# Side-chain changes in a minibinder against phosphoribosyl-ATP pyrophosphatase

The starting design is a 66-residue minibinder whose four helices lie against a helical surface of phosphoribosyl-ATP pyrophosphatase from Streptococcus gordonii. All structures and effects described here come from computation, and none from experiment.

Target sequence: MLETLYQEALKRKKEPKEGSYTSYLYDKGLDKILKKVGEEATEVVIAAKNDDKNEMANETADLLYHMAVALVETGVSLEEVEAVLQARQGKQSRIHDRPEIDQY

Starting design: SDEEALLDAFLADFRAFLARITGSKNLDGAIFITFADPDLLERFADWMASYFARHPRVKERFDRRR

Folding the sequences together gives this model.
Amino acid sequence: MLETLYQEALKRKKEPKEGSYTSYLYDKGLDKILKKVGEEATEVVIAAKNDDKNEMANETADLLYHMAVALVETGVSLEEVEAVLQARQGKQSRIHDRPEIDQY
Amino acid sequence: SDEEALLDAFLADFRAFLARITGSKNLDGAIFITFADPDLLERFADWMASYFARHPRVKERFDRRR
């Protein structure tokens, strides 16, 4: 799924198309693309707090799409992202080690 | 427009906050890390609620469903 979104975003970067929203995003540049990423991430959290499963699905799909465009625009591969996530999985949360003083 | 400027400021603060809690300057990476960790996602949701309380015009922009 994310791989498909990435390949479609990459194809559109290489082959711009008039009237394409993805081509419009590349034309506007990274700042516009990242603005959309932040908006969709915010909408996902809002949908989750409202317990709206349909909106959750729609906003998550929009988020993943714009993140794929951002990865292509910055030249970051999916393999690079996965490596970061795998490194984070090897570093466990300190939940069991949190003293009561860290409670806020 | 005023609404666009408010959204720009929110998104700048959003990027800075996620970079701070995740250690990732790459926004996509910061989002993946945050959403994969329930503690970080809760911190992000709490930050967002606090931000909206302090900046009700920003919250209103999202309530109108851009």

Binder helix 1 lays L7, F10, L11 and F14 along the target helix between K35 and T42. Its D8 forms a salt bridge with target K35, and its T22 makes a backbone hydrogen bond to target R88. Helix 2 presents L27, D28, I31, F32, I33 and F35 to a largely nonpolar surface that includes target L34, V37, M67, L71 and L85. From helices 3 and 4, F44, M48, F52 and F62 cover target T42, V45 and I46, while the binder's terminal R66 pairs with target E43.

Each mutant is compared with the parent, meaning the best design up to that point. Changes always refer to binder residues.

## L11T

L11T is predicted to be deleterious. In the parent, this helix 1 leucine lies over target G38 and against the side chains of K35 and E39, whereas the mutant cannot be placed reliably on the target. Glycine leaves a hollow in a helix surface, and the shorter, more polar threonine probably covers it poorly. Leucine stays.

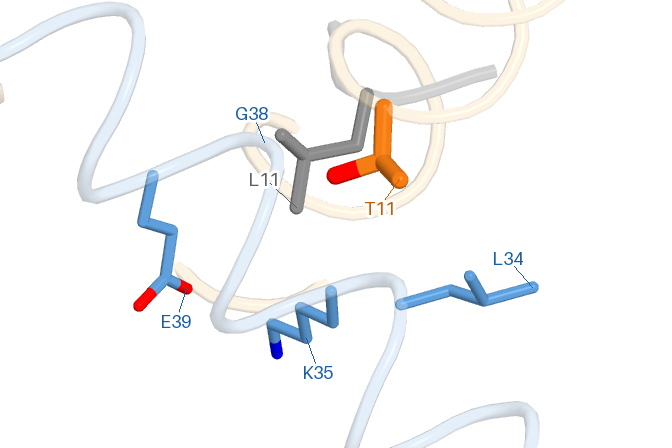
L11T, with the old side chain in gray, the new one in orange, and target L34, K35, G38 and E39 in blue. These views use one predicted model apiece and draw its polar contacts as dashes; the text counts only contacts that most of the models share.

## F14D

The change F14D is predicted to be severely damaging. The helix 1 phenylalanine rests on target G38 and A41, and with aspartate in its place no dependable binding mode emerges. Neither small target residue offers a countercharge, so the likely cost is stripping water from a carboxylate that finds no partner.

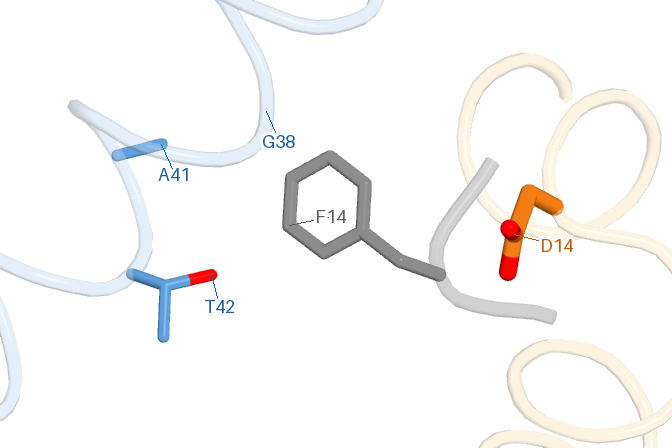
F14D laid onto the parent's pose, beside target G38, A41 and T42.

## R66V

At the binder's C-terminus, R66V has a deleterious predicted effect. The arginine forms a salt bridge with target E43, which a short, uncharged valine cannot do. The mutant's position on the target is uncertain, but loss of that charge pair is a plausible cause.

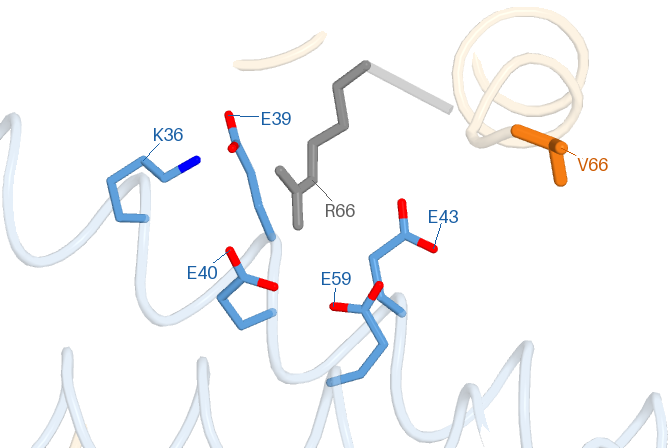
R66V superimposed on the parent's pose, with target K36, E39, E40, E43 and E59.

## L27V

A damaging effect is predicted for L27V. The helix 2 leucine nestles against target L34 and V37, and the valine mutant finds no well-defined fit. Valine is also hydrophobic, but it is shorter and less favorable in a helix, so reach or local structure may suffer.

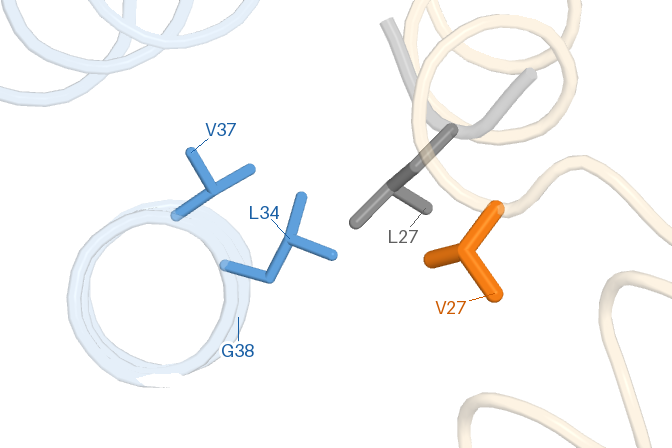
L27V next to target L34, V37 and G38.

## S24D

S24D, in the loop between the binder's first two helices, is predicted to be deleterious. The serine has no persistent contact with the target and the mutant has no trustworthy placement, so contacts do not explain the result. An effect on the shape of the loop is one possibility.

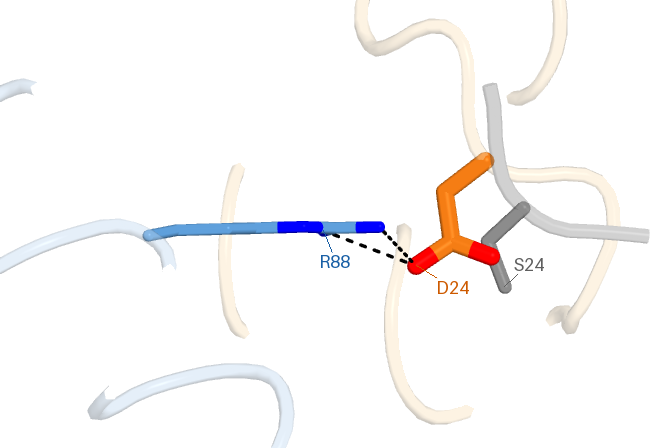
S24D shown with target R88.

## T34F

Introducing T34F in helix 2 is predicted to be damaging. The threonine does not steadily engage the target, and the modelled complex becomes uncertain with phenylalanine. No lost contact accounts for this, although a bulky ring could disturb the binder's own packing.

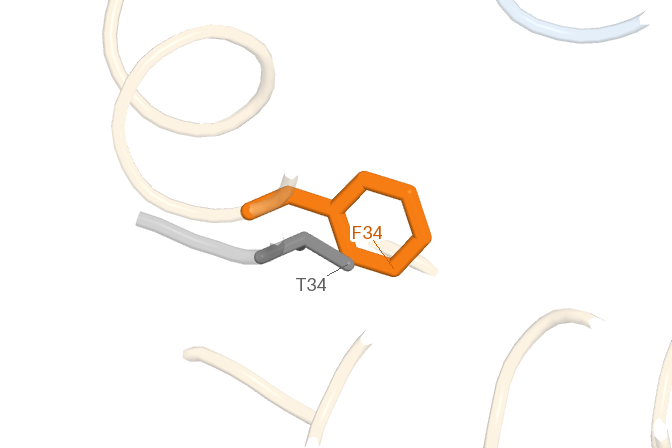
T34F overlaid on the parent's pose, with no target residue near enough to be drawn.

## D8Q

The prediction for D8Q is strongly deleterious. The aspartate links helix 1 to target K35 through a salt bridge, and the mutant settles into no convincing arrangement. Glutamine can form hydrogen bonds but is uncharged, which suggests that the negative charge matters here. The starting design remains the parent.

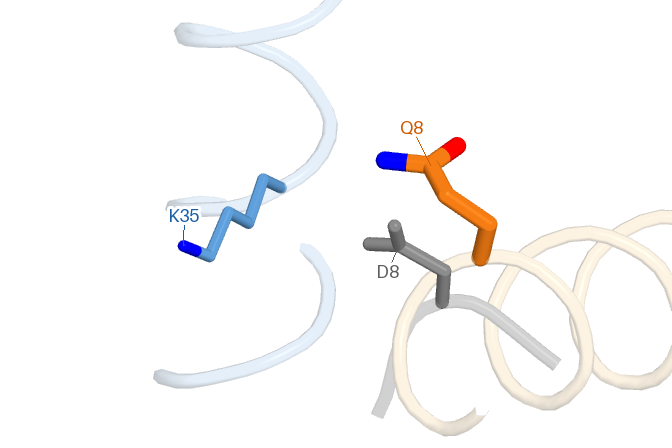
D8Q opposite target K35.

## F14Q

F14Q is predicted to be highly advantageous. Where phenylalanine simply rests on target G38 and A41, glutamine keeps the contact with G38 and forms hydrogen bonds to the G38 backbone and to target T42.

Having no side chain, glycine leaves its backbone accessible, and a neutral amide can both donate and accept hydrogen bonds there. Aspartate is shorter, charged and unable to donate, which may explain why two polar replacements fare so differently. The F14Q mutant becomes the parent.

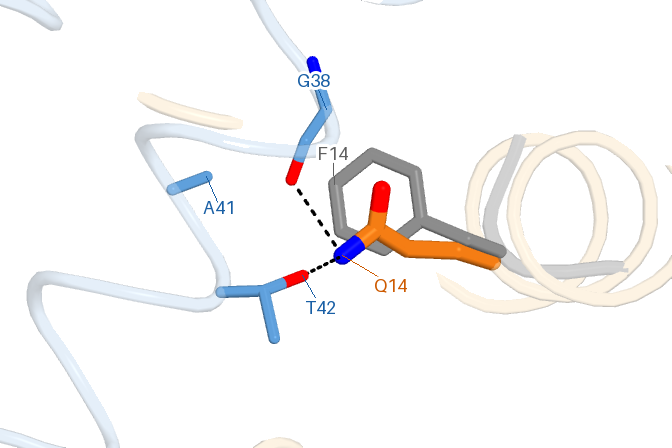
F14Q with target G38, A41 and T42.

## A45F

Against the new parent, A45F is predicted to be damaging. The helix 3 alanine only grazes target V45, while phenylalanine presses against target V45 and A48. Elsewhere, however, binder F62 loses its contact with target E43. The ring may shift the way helices 3 and 4 sit, costing more than the added packing returns.

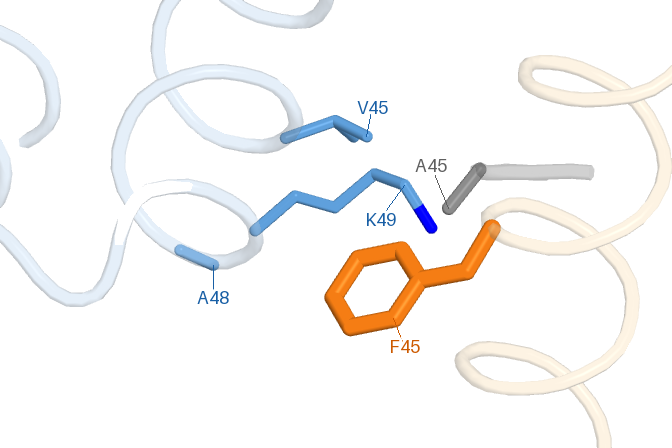
A45F beside target V45, A48 and K49.

## I33L

The helix 2 change I33L is predicted to be neutral. Isoleucine lies against target R88, and leucine keeps that contact while also reaching target L85. The two isomers appear to serve about equally well despite the extra contact, and the parent keeps isoleucine.

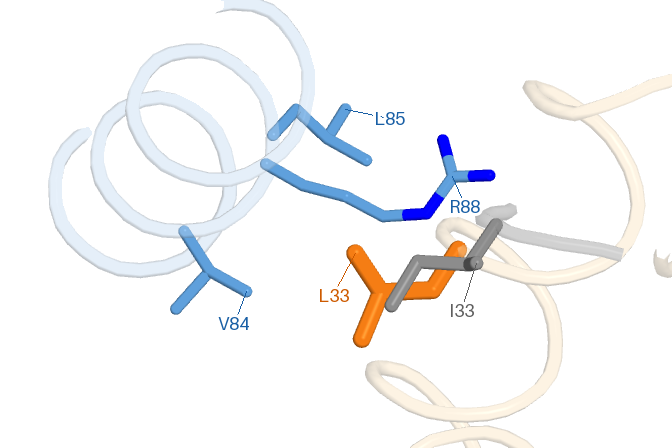
I33L near target V84, L85 and R88.

## D28Y

A severely damaging outcome is predicted for D28Y. The helix 2 aspartate sits against target M67 and L71. Tyrosine keeps L71 but leaves M67, extending to target A70, T74 and V76, and neighboring binder L27 loses its contact with target V37. The ring seems too large for the site and may displace the start of helix 2.

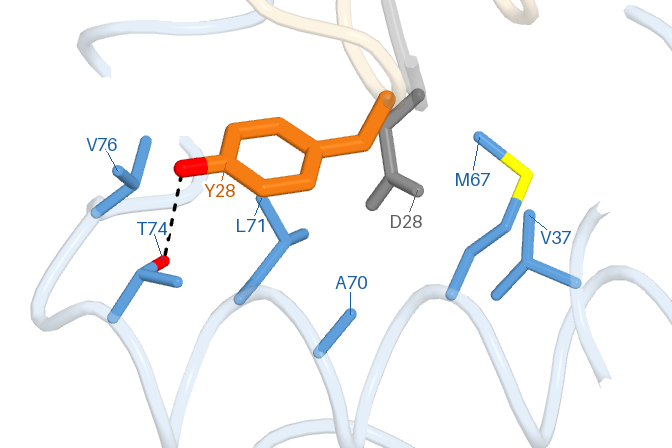
D28Y among target V37, M67, A70, L71, T74 and V76.

## F10T

F10T is predicted to be strongly deleterious. The helix 1 phenylalanine covers target T42, whereas threonine makes no lasting contact. Binder M48 also comes away from target V45, and a contact gained between binder L7 and target E39 does not compensate. The large ring probably supports the packing of helices 1 and 3 together.

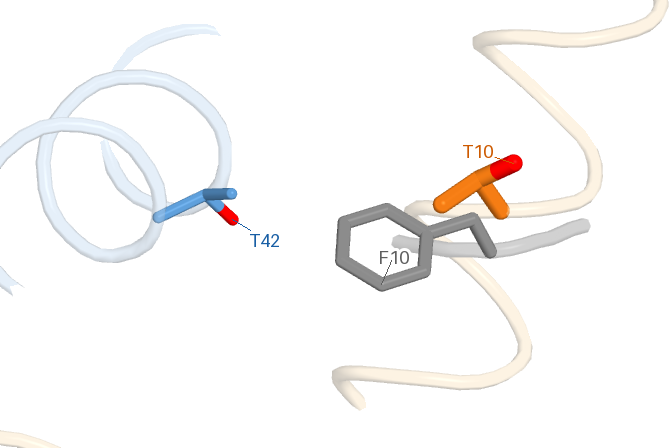
F10T shown with target T42.

## D28V

For D28V, the predicted effect is beneficial. Valine touches the same target residues as aspartate, M67 and L71, and binder F35 gains a contact with target L63. A compact hydrocarbon presumably suits this nonpolar patch better than a carboxylate, without the crowding suspected for tyrosine. The change is carried forward, making F14Q+D28V the parent.

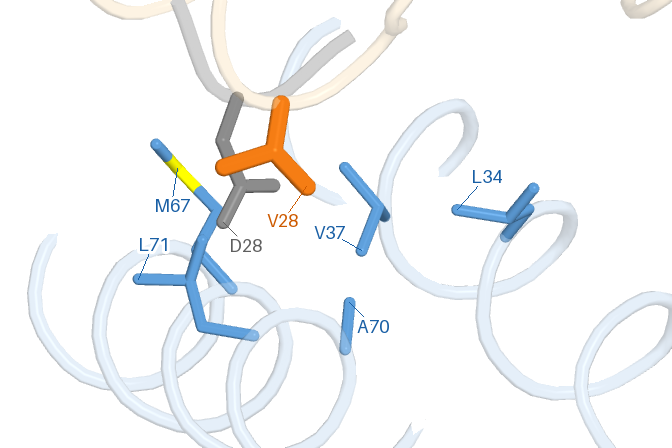
D28V with target L34, V37, M67, A70 and L71.

## G29I

At the adjacent position, G29I is predicted to be advantageous. Glycine has no stable contact with the target, while isoleucine reaches target V81, which binder F32 also touches. The gain may come from extending the hydrophobic face of helix 2, and perhaps from replacing a flexible glycine within a helix. The parent is now F14Q+D28V+G29I.

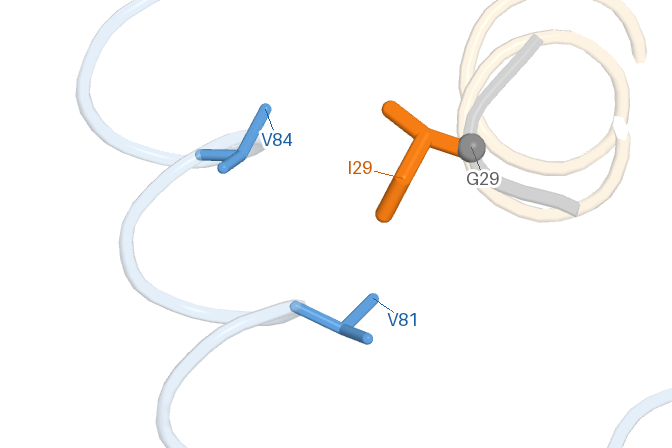
G29I next to target V81 and V84.

## F62Y

F62Y is predicted to be tolerated, with no clear gain. In the current parent, this helix 4 ring spans target E39, T42, E43 and I46, and tyrosine retains all but E39. The shared aromatic ring appears to do the work, with little net effect from the hydroxyl. Phenylalanine is kept.

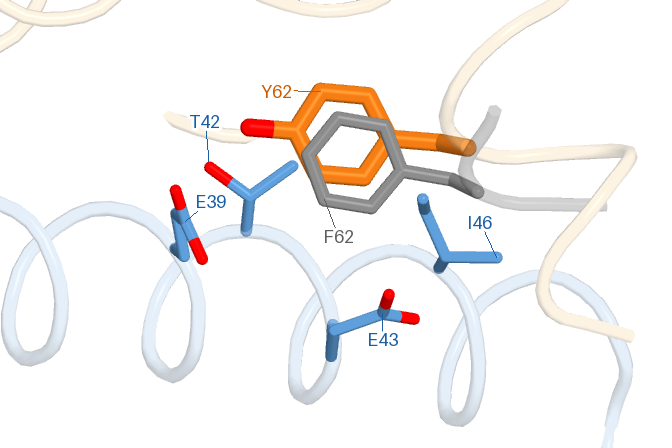
F62Y against target E39, T42, E43 and I46.

## A49E

A neutral outcome is predicted for A49E in helix 3. Alanine scarcely reaches target K49, and glutamate lies against it without forming a salt bridge. Any attraction between the opposite charges may be offset by their flexibility and their hydration. The change is not adopted.

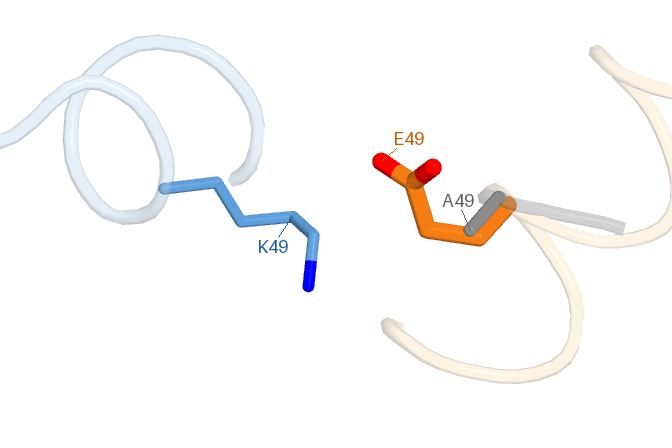
A49E beside target K49.

## L40V

The helix 3 change L40V is predicted to make little difference. Leucine makes only glancing contact with target R88, and valine has no regular partner on the target. So marginal a contact seems dispensable, in contrast to the packing at binder position 27, where the same shortening is costly. The parent is unchanged.

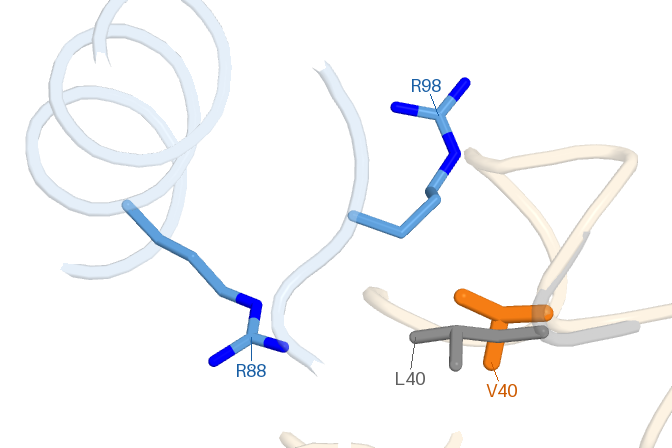
L40V with target R88 and R98.

## V28P

V28P is predicted to be tolerated, leaving the mutant level with the parent. Proline preserves valine's contacts with target M67 and L71 and adds target A70. Although proline usually disrupts helices, it is often accommodated in their first turn, and this position lies near the start of helix 2. It probably acts as another small nonpolar residue. Valine stays.

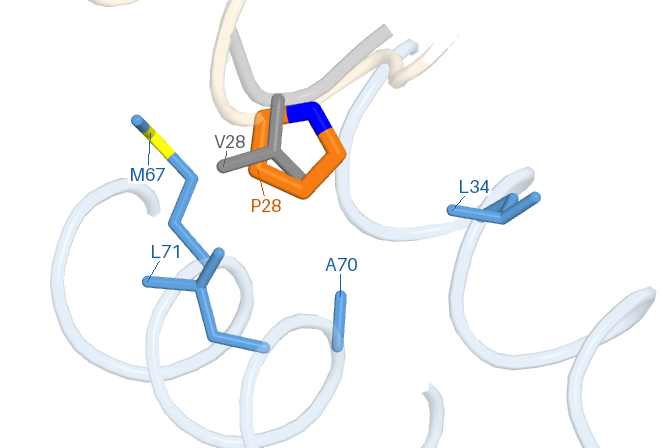
V28P near target L34, M67, A70 and L71.

## I33V

The predicted effect of I33V is neutral. Valine rests against target R88 as isoleucine does, so the extra carbon seems to matter little. Together with I33L, this suggests that the position accepts a range of aliphatic side chains. Isoleucine is retained.

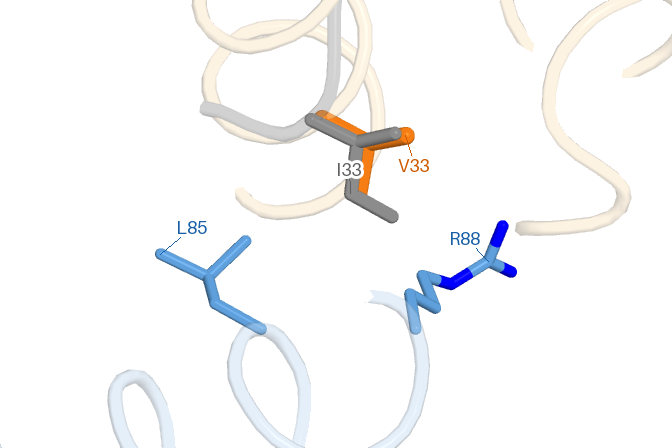
I33V with target L85 and R88.

## F14Q+D28V+G29I

The best design of the series is F14Q+D28V+G29I. Its combined changes are predicted to be highly advantageous relative to the start, and its interface is modelled with confidence.

Final design: SDEEALLDAFLADQRAFLARITGSKNLVIAIFITFADPDLLERFADWMASYFARHPRVKERFDRRR

Most of the starting contacts persist, and binder loop residue D37 now forms a hydrogen bond to target Q92. Binder L7 and R66 no longer make steady contacts, while binder R65 lies close to the like-charged target K36.

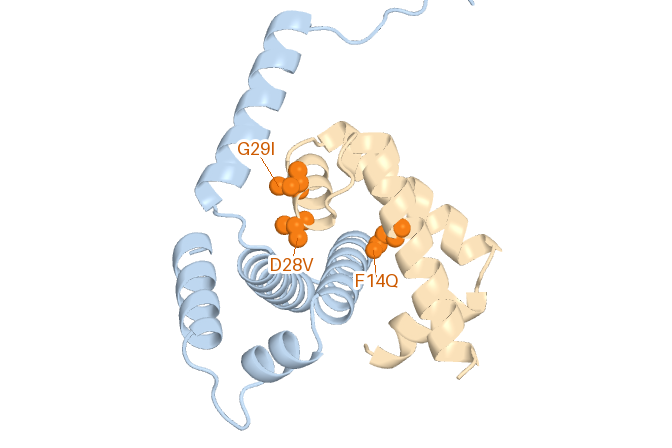
The final complex, with the target in pale blue, the binder in pale orange, and the side chains of F14Q+D28V+G29I as orange spheres.

## What the target asks of a binder

Along the target helix from K35 to I46, the predictions favor nonpolar packing combined with well-placed polar groups. The binder does best with an acidic residue at position 8 facing target K35, an aromatic ring at 10, leucine at 11, and glutamine at 14 to form hydrogen bonds with target G38 and T42. Binder F44, M48, F52 and either phenylalanine or tyrosine at 62 cover the rest of this stretch. Arginine is preferred to valine at 66, at least in the starting design.

On the target's hydrophobic surface around M67, L71 and V81, the predictions favor nonpolar side chains of matched size: leucine at binder position 27, valine or proline at 28, and isoleucine at 29, alongside I31, F32 and F35. Binder positions 33, 40 and 49 are indifferent to the replacements examined.

The predictions argue against removing the charge at binder position 8, shortening the side chains at 10, 11 or 27, placing aspartate at 14, 24 or 28, and introducing aromatic bulk at 28, 34 or 45. Added contact appears to help most when it leaves the neighboring contacts intact.